# Nanobody mutations against an Enterobacterales inner membrane protein

The target was an inner membrane protein from Enterobacterales, possibly just one domain of it, and the binder was a 120-residue nanobody (VHH).

Target sequence: MPLIPLREVAGWEHDLHAAMNNIQDEIDLVGESAASIDAYAATDPAECFAVLSEYFFSAPELFAPRFPALWQRFCHFYRQDPLARRRENGLQDEGDRRIVH

Starting nanobody: EVQLVESGGGLVQPGGSLRLSCAASGFTISTYTMAWFRQAPGKEREFVAESISGVPPIYGASVVGRFTMSRDDSKNTVYLQMNSLRAEDTAVYYCAAARELPSDDDFDYWGQGTLVTVSS

Backbone model:
């Protein structure tokens, strides 16, 4: 069973490539060591997705404003909104997150 | 039985706006994937937007930034706000519902559609 429905593939490609270009522009400007996102994210869409998945959970406040269209796709994919969860309550991180297999 | 009824279509000038509604009956949308599709004459059906309760909607590449999908679970209704309309947006717009997130466009229920015409 595919992880991403075919209807969504073109949108994912568009938004991932926009994010990759944005990340590469930062790297070109400030260098890899000073860039805020791992340069691996700019190498191809699969690596971009993997790196940004870590940021989605660990640093949603950095992710969401920088890549708003992609943020919406990640929330839909993981069926969670970590930014909203942090804003509502920091006391418990319940298992609202769906396991992706 | 189960019905999805789209409304709000019409004739609008390029750059204009329209708001479509899709009223559901016979089931409760709160646990369903709700979606908008469109089909222009002679073309295949195109994905526009979809929503799962509790997370932001997602959009097709051709409409991202211009269209906003929303749901009102208390009214059992979904909406599509269409801004910055273009001639290419002319189509019959369909509301669709599935209990599970379908891997293809095989949604369980479909409305009859509402026509949107963008013309000067």
């Amino acid at each position: 069973m595919p992880l991403i429905p075919l209807r969504e593939v073109a949108g994912w490609e568009h938004d991932l490539h926009a994010a990759m270009n944005n990340i590469q522009d930062e790297i070109d400007l400030v260098g890899e060591s000073a860039a805020s996102i791992d340069a691996y994210a700019a190498t191809d869409p699969a690596e971009c997705f993997a790196v940004l998945s870590e940021y989605f959970f660990s640093a949603p406040e950095l992710f969401a404003p920088r890549f708003p269209a992609l943020w919406q796709r990640f929330c839909h994919f993981y069926r969670q909104d970590p930014l909203a969860r942090r804003r509502e309550n920091g006391l418990q991180d319940e298992g609202d997150r769906r396991i992706v297999h | 039985e189960v019905q999805l009824v789209e409304s709000g279509g019409g004739l609008v000038q390029p750059g204009g706006s329209l708001r479509l509604s899709c009223a559901a009956s016979g089931f409760t949308i709160s646990t369903y994937t709700m979606a908008w599709f469109r089909q222009a004459p002679g073309k295949e059906r195109e994905f526009v937007a979809e929503s799962i309760s509790g997370v932001p909607p997602i959009y097709g590449a051709s409409v991202v930034g211009r269209f906003t999908m929303s749901r009102d679970d208390s009214k059992n209704t979904v909406y599509l706000q269409m801004n910055s309309l273009r001639a290419e947006d002319t189509a019959v717009y369909y509301c669709a519902a599935a209990r599970e997130l379908p891997s293809d466009d095989d949604f369980d229920y479909w409305g009859q559609g509402t026509l949107v015409t963008v013309s000067s």

The site combined two stretches of the target: L3 to D15 near the N-terminus, and Q72 to Q80. Both were partly helix and partly loop. Residues are numbered sequentially along each chain, not by an antibody scheme.

All structures here were computed, so every effect on binding is a prediction, not a measurement. Each design was made from, and compared with, the best one so far, called the working design.

## 1. Y59S

Y59S, in CDR2, was predicted to be advantageous and became the working design. The starting nanobody had no reliable placement on the target, whereas this one docked with a backbone hydrogen bond from S59 to target R73. A backbone bond does not require serine, so the contact leaves the benefit unexplained.

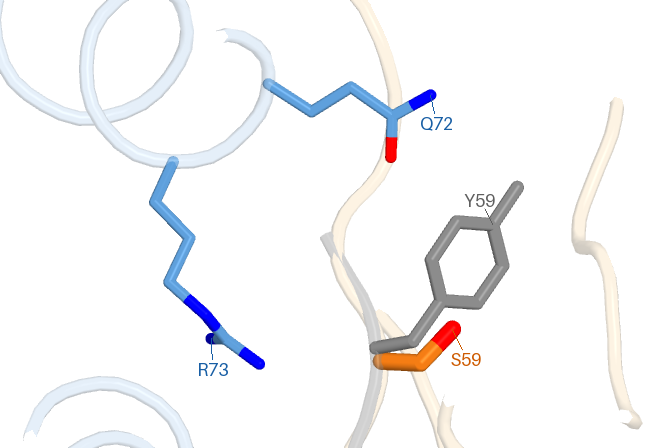
Y59S near target Q72 and R73, with the old side chain in gray, the new one in orange and target residues in blue. Only one of the repeated predictions is pictured each time, with dashes for its possible hydrogen bonds; only those that persist from model to model count as bonds in the text.

## 2. S59R/D105S

S59R/D105S ranked far worse, and the model could no longer place the nanobody with confidence. D105, in CDR3, had formed a salt bridge with target R7, which neutral serine cannot replace. The new arginine may also have been unwelcome near target R73, but the two effects could not be separated.

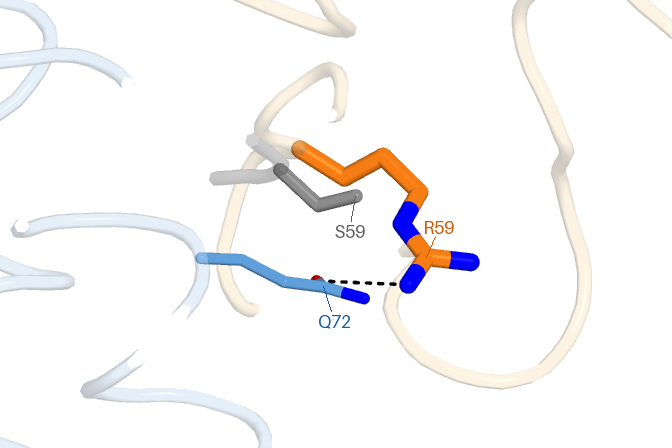
S59R shown with target Q72.

## 3. I52Q/F107W

With I52Q/F107W, binding was much less likely by the model, and the pose became uncertain. I52 in CDR2 had rested against target H76, and F107 in CDR3 against target R7. Making the first polar or the second bulkier could have spoiled that fit.

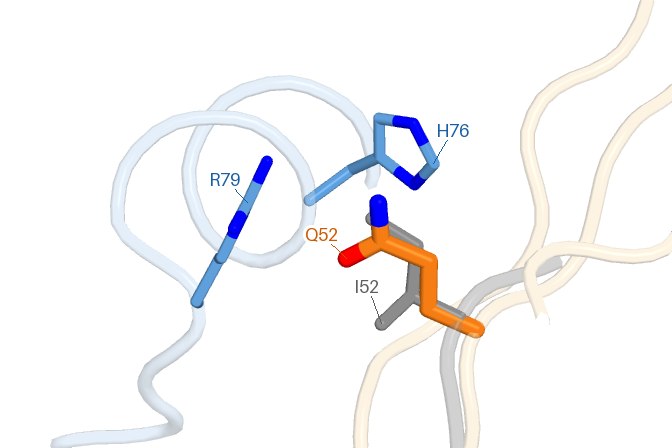
I52Q with target H76 and R79, the variant overlaid on the earlier pose.

## 4. E50Y

The predicted effect of E50Y was strongly negative, leaving no dependable pose. E50, in CDR2, had made a salt bridge to target R7 and lain against H76, despite sitting close to the like-charged target E8. This single mutation suggests that the glutamate was worth that repulsion, though tyrosine's bulk may have hurt as well as the lost charge.

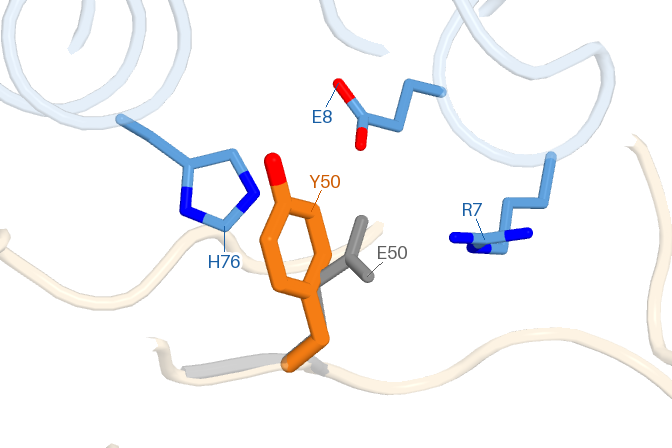
E50Y overlaid on the earlier pose, with target R7, E8 and H76.

## 5. P56V/S103P

P56V/S103P was predicted to bind more weakly and did not dock convincingly. P56 in CDR2 had nestled against target Q72 and C75, while S103 in CDR3 only grazed P5, L6 and R7. Removing one proline and adding another might have reshaped either loop.

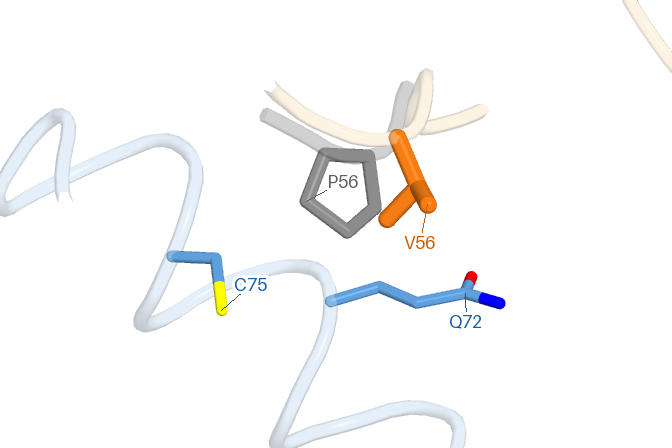
P56V beside target Q72 and C75.

## 6. I52L/P102Y

I52L/P102Y ranked worse, with no trustworthy placement. Leucine preserved the hydrophobic character of I52, which had touched target H76, but changed its branching. P102 had hydrogen-bonded to target R7 through its backbone, and its ring may have held CDR3 in a suitable shape for that.

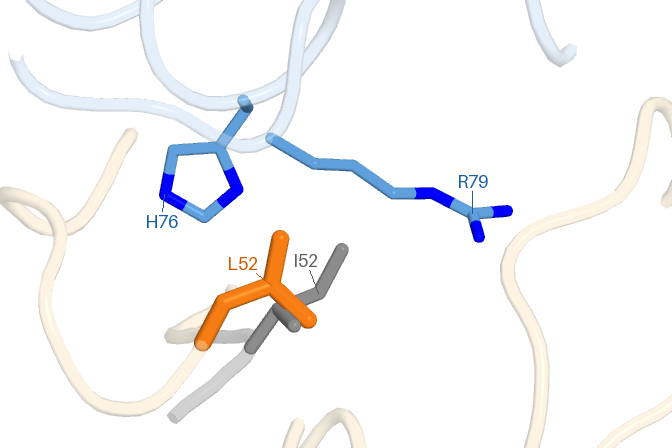
I52L beside target H76 and R79.

## 7. I58Q/D104W

The I58Q/D104W pair was predicted to be very damaging, and the pose was lost. I58, in CDR2, had sat against target E8, R73 and H76, linking both stretches of the site. D104, in CDR3, had only brushed target R7. That makes I58Q the likelier cause, although a tryptophan at 104 could also have been disruptive.

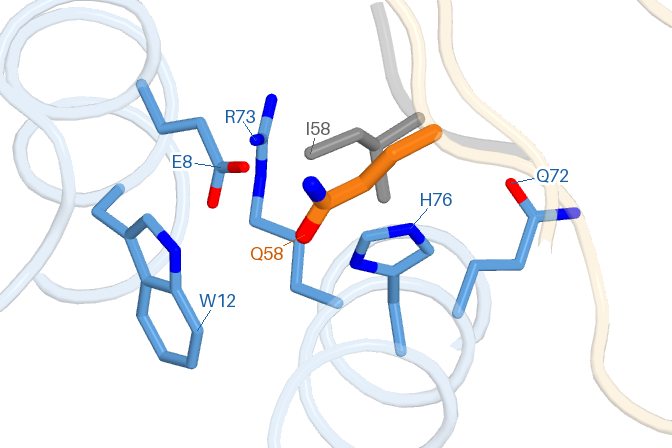
I58Q among target E8, W12, Q72, R73 and H76.

## 8. V55L/S103G

By the model, V55L/S103G was less likely to bind, and its position on the target was unresolved. V55, in CDR2, had contacted target C75, R79 and Q80, while S103 had little contact to lose. Leucine may have fitted that patch poorly, or glycine may have loosened CDR3.

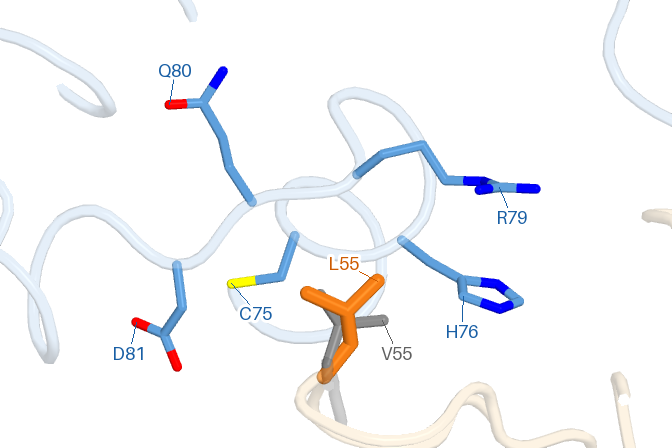
V55L with target C75, H76, R79, Q80 and D81.

## 9. F107Y

F107Y was predicted to be tolerated, ranking about the same, and was not carried forward. Where phenylalanine had leaned on target R7, tyrosine hydrogen-bonded to it. Binder E50 also traded packing for a hydrogen bond with target H76, and binder L101 shifted from target P5 to H76. The new hydrogen bonds brought no net gain, perhaps because they replaced useful packing.

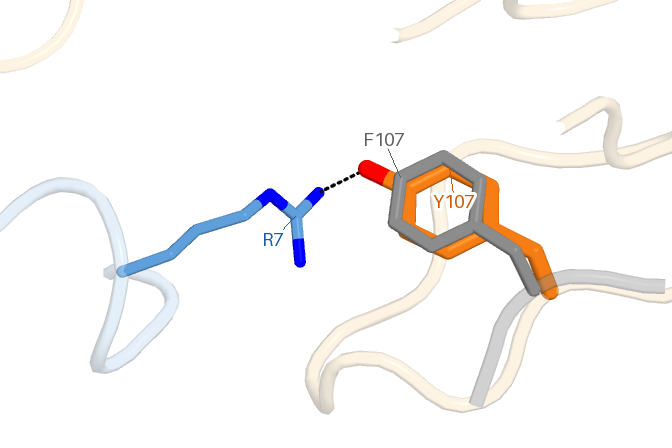
F107Y next to target R7.

## 10. P56V/S59T

For P56V/S59T, the predicted effect was negative. V56 still met target Q72 and C75, and T59 kept the backbone hydrogen bond to R73, so the contacts did not explain the drop. Both designs containing P56V had now ranked worse, but neither tested it alone.

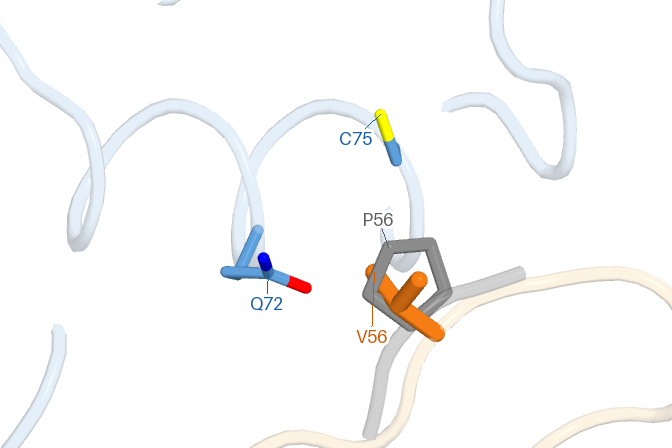
P56V with target Q72 and C75.

## 11. P57F/I58Y

P57F/I58Y was predicted to bind much more weakly, and no clear pose emerged. P57 had made only glancing contact with target Q72, whereas I58 had fitted against E8, R73 and H76. Two adjacent aromatic rings may have been more than this part of CDR2 could accommodate.

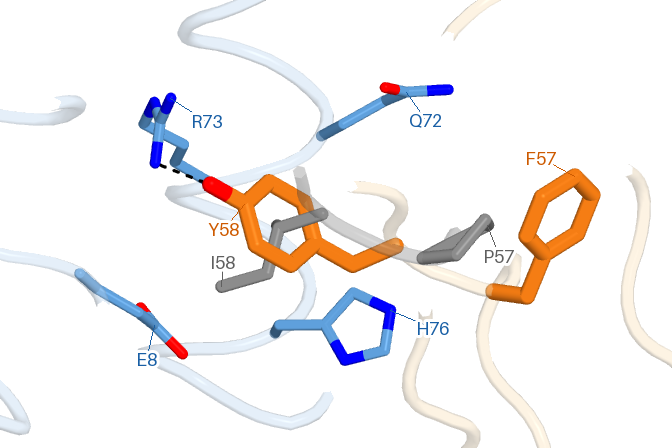
P57F and I58Y with target E8, Q72, R73 and H76.

## 12. P56N/S59F/D104V/F107R

P56N/S59F/D104V/F107R ranked far worse and could not be placed reliably. The original residues had touched target Q72 and C75 (P56), R73 (S59) and R7 (F107 and, faintly, D104). Removing an acid and adding an arginine near target R7 looks electrostatically unfavorable, but no single mutation can be blamed.

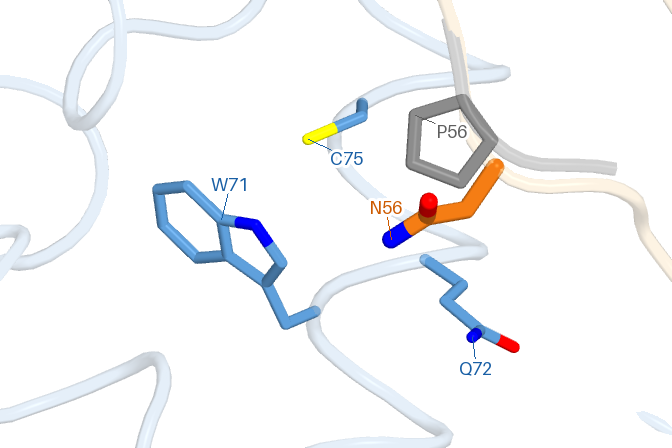
P56N with target W71, Q72 and C75, the variant overlaid on the earlier pose.

## 13. P57S/S103F

P57S/S103F was predicted to bind more tightly and became the working design. Position 57 stayed at the fringe of target Q72. Position 103, however, went from skimming target P5, L6 and R7 to lying against L3, I4 and P5. A large nonpolar side chain suits that hydrophobic loop, so S103F is the more plausible contributor, though it was not isolated.

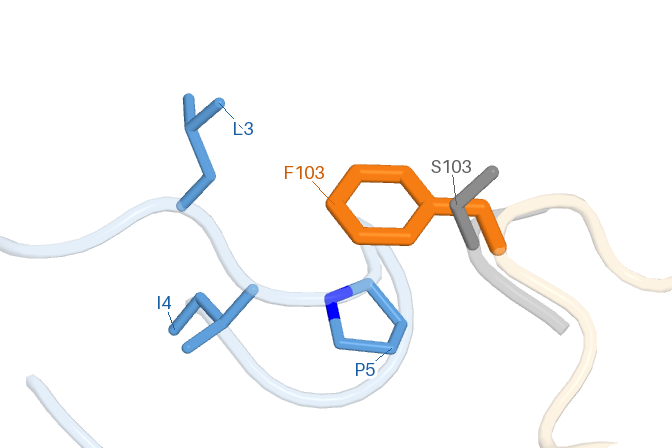
S103F beside target L3, I4 and P5.

## 14. S51M/V55F

S51M/V55F ranked better, and both mutations were carried forward. Position 51, in CDR2, had no consistent target contact before or after. F55 kept valine's contacts with target R79 and Q80 but lost C75. An aromatic face can sit well against arginine and glutamine side chains, although M51 might instead have helped indirectly by supporting the loop.

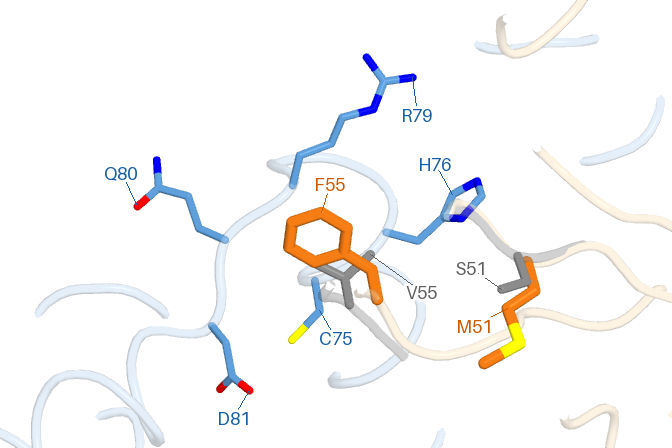
V55F and S51M, with target C75, H76, R79, Q80 and D81.

## 15. P56N/S57P/S59Y/F103M

The predicted effect of P56N/S57P/S59Y/F103M was positive, making it the new working design. N56 gave up proline's contact with target C75 but stayed against Q72 and added a hydrogen bond to it, as suits a pair of amide side chains. M103 covered target L3, I4 and P5 as phenylalanine had. Binder F55 gained contact with target C75, and binder L101 moved from target P5 to H76.

The other two mutations restored starting residues: P57 still just grazed target Q72, and Y59 kept the backbone bond to R73. Serine at 59 was therefore not essential in this background. P56N had also appeared in design 12, a reminder that a group's outcome does not judge each member.

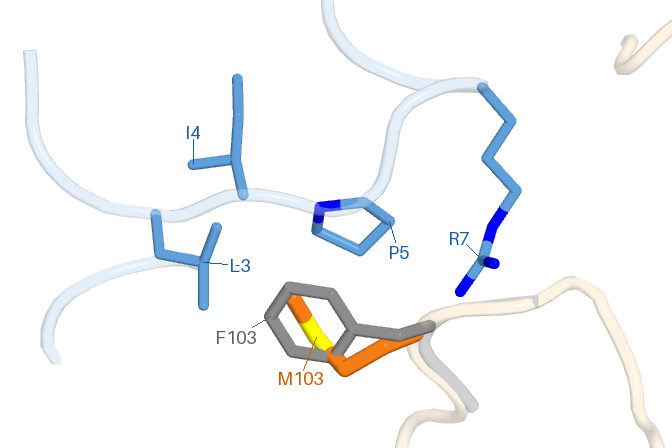
F103M with target L3, I4, P5 and R7.

## 16. E50K/I58E/P102F/D105P

E50K/I58E/P102F/D105P was far less likely to bind, by the model, and lacked a credible pose. It removed both acids that had formed salt bridges with target R7 and replaced P102, whose backbone had bonded to the same arginine. It also put a negative charge where I58 had touched target E8. Any of these could have been costly.

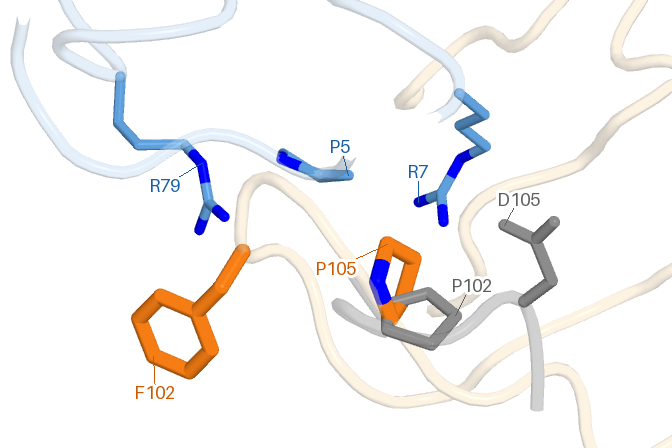
P102F and D105P overlaid on the earlier pose, with target P5, R7 and R79.

## 17. E50G/F55L

E50G/F55L was predicted to be severely damaging, and docking became uncertain. Glycine could supply neither the salt bridge to target R7 nor the contact with H76, while leucine removed the ring that had covered target C75, R79 and Q80. The result agreed with E50Y on the value of the glutamate, though F55L may have added to the loss.

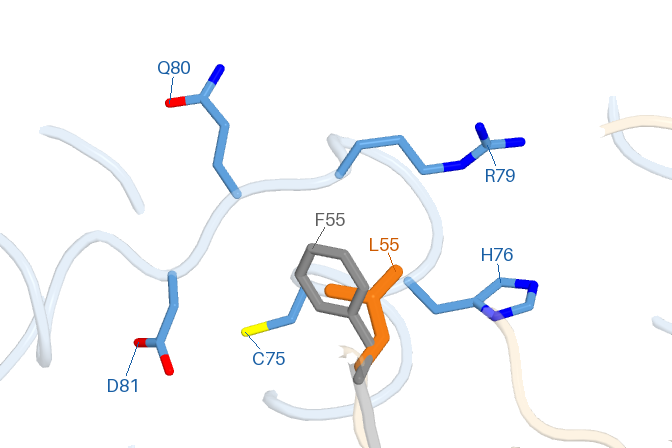
F55L with target C75, H76, R79, Q80 and D81, the variant overlaid on the earlier pose.

## 18. P102E/D105W

P102E/D105W was predicted to bind more weakly. E102 made no lasting target contact, losing proline's backbone bond to R7, and W105 exchanged the R7 salt bridge for contact with target L3, I4 and P5.

Elsewhere, binder N56 swapped its hydrogen bond with target Q72 for a backbone bond to H76, and binder I58 gained contact with Q72. Binder E50 lost its packing against target H76, and binder A61 left target A10. The new hydrophobic contact apparently did not make up for these losses.

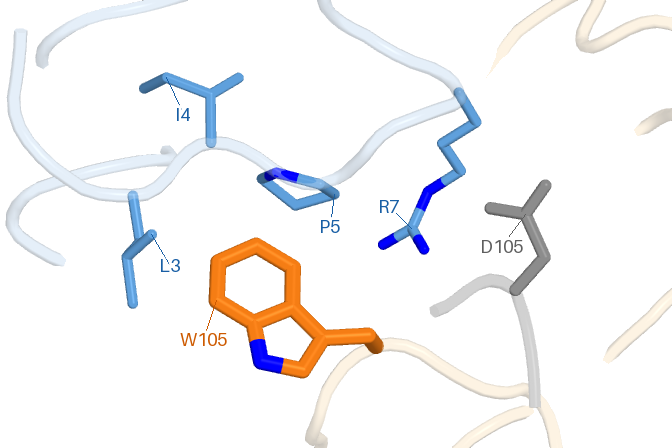
D105W with target L3, I4, P5 and R7, the old binder overlaid on the new pose.

## 19. I58M

I58M ranked far worse. Methionine touched the same target residues, E8, R73 and H76, while binder L101 gained target P5 and binder A61 lost target A10. These small shifts hardly explain so large a drop. Isoleucine's compact, branched shape may have mattered, which would also fit the designs carrying Q, Y or E here.

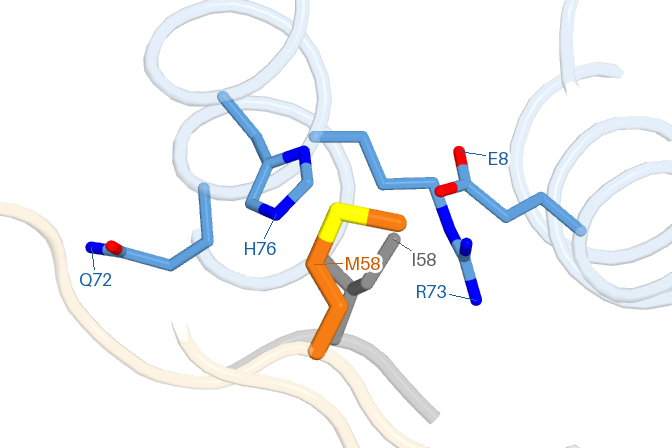
I58M among target E8, Q72, R73 and H76.

## What this target wants from a binder

Design 15 was the best overall, with a confidently modeled interface and a far better ranking than the start. Its net mutations were S51M/V55F/P56N/S103M.

Final nanobody: EVQLVESGGGLVQPGGSLRLSCAASGFTISTYTMAWFRQAPGKEREFVAEMISGFNPIYGASVVGRFTMSRDDSKNTVYLQMNSLRAEDTAVYYCAAARELPMDDDFDYWGQGTLVTVSS

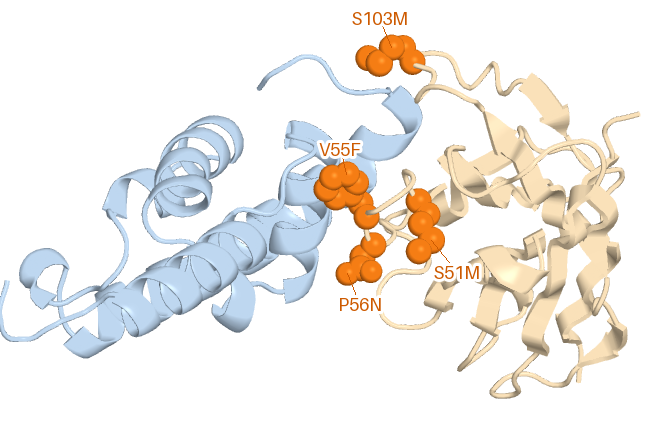
The final complex, with the target in pale blue, the binder in pale orange and side chains that differ from the start as orange spheres.

The predictions favored surrounding target R7 with acids and aromatic rings. Binder E50 and D105 supplied salt bridges, P102 a backbone hydrogen bond, and F107 and framework residues F37 and F47 the packing. Tyrosine served about equally well at 107.

Around target H76, they favored nonpolar side chains at binder I52, L101 and especially I58. The best design also had an aromatic at 55 for target C75, R79 and Q80, an amide at 56 for Q72, and a backbone bond from 59 to R73. A large hydrophobic residue at 103, phenylalanine or methionine, suited target L3, I4 and P5, while framework A61 and V64 met target A10 and H14.

The clearest things to avoid were replacing E50 or I58, each predicted to be very damaging in a single mutation. Changes to I52, P102 or D105 also always ranked worse, but only in combination with others, so the case for keeping those is less certain.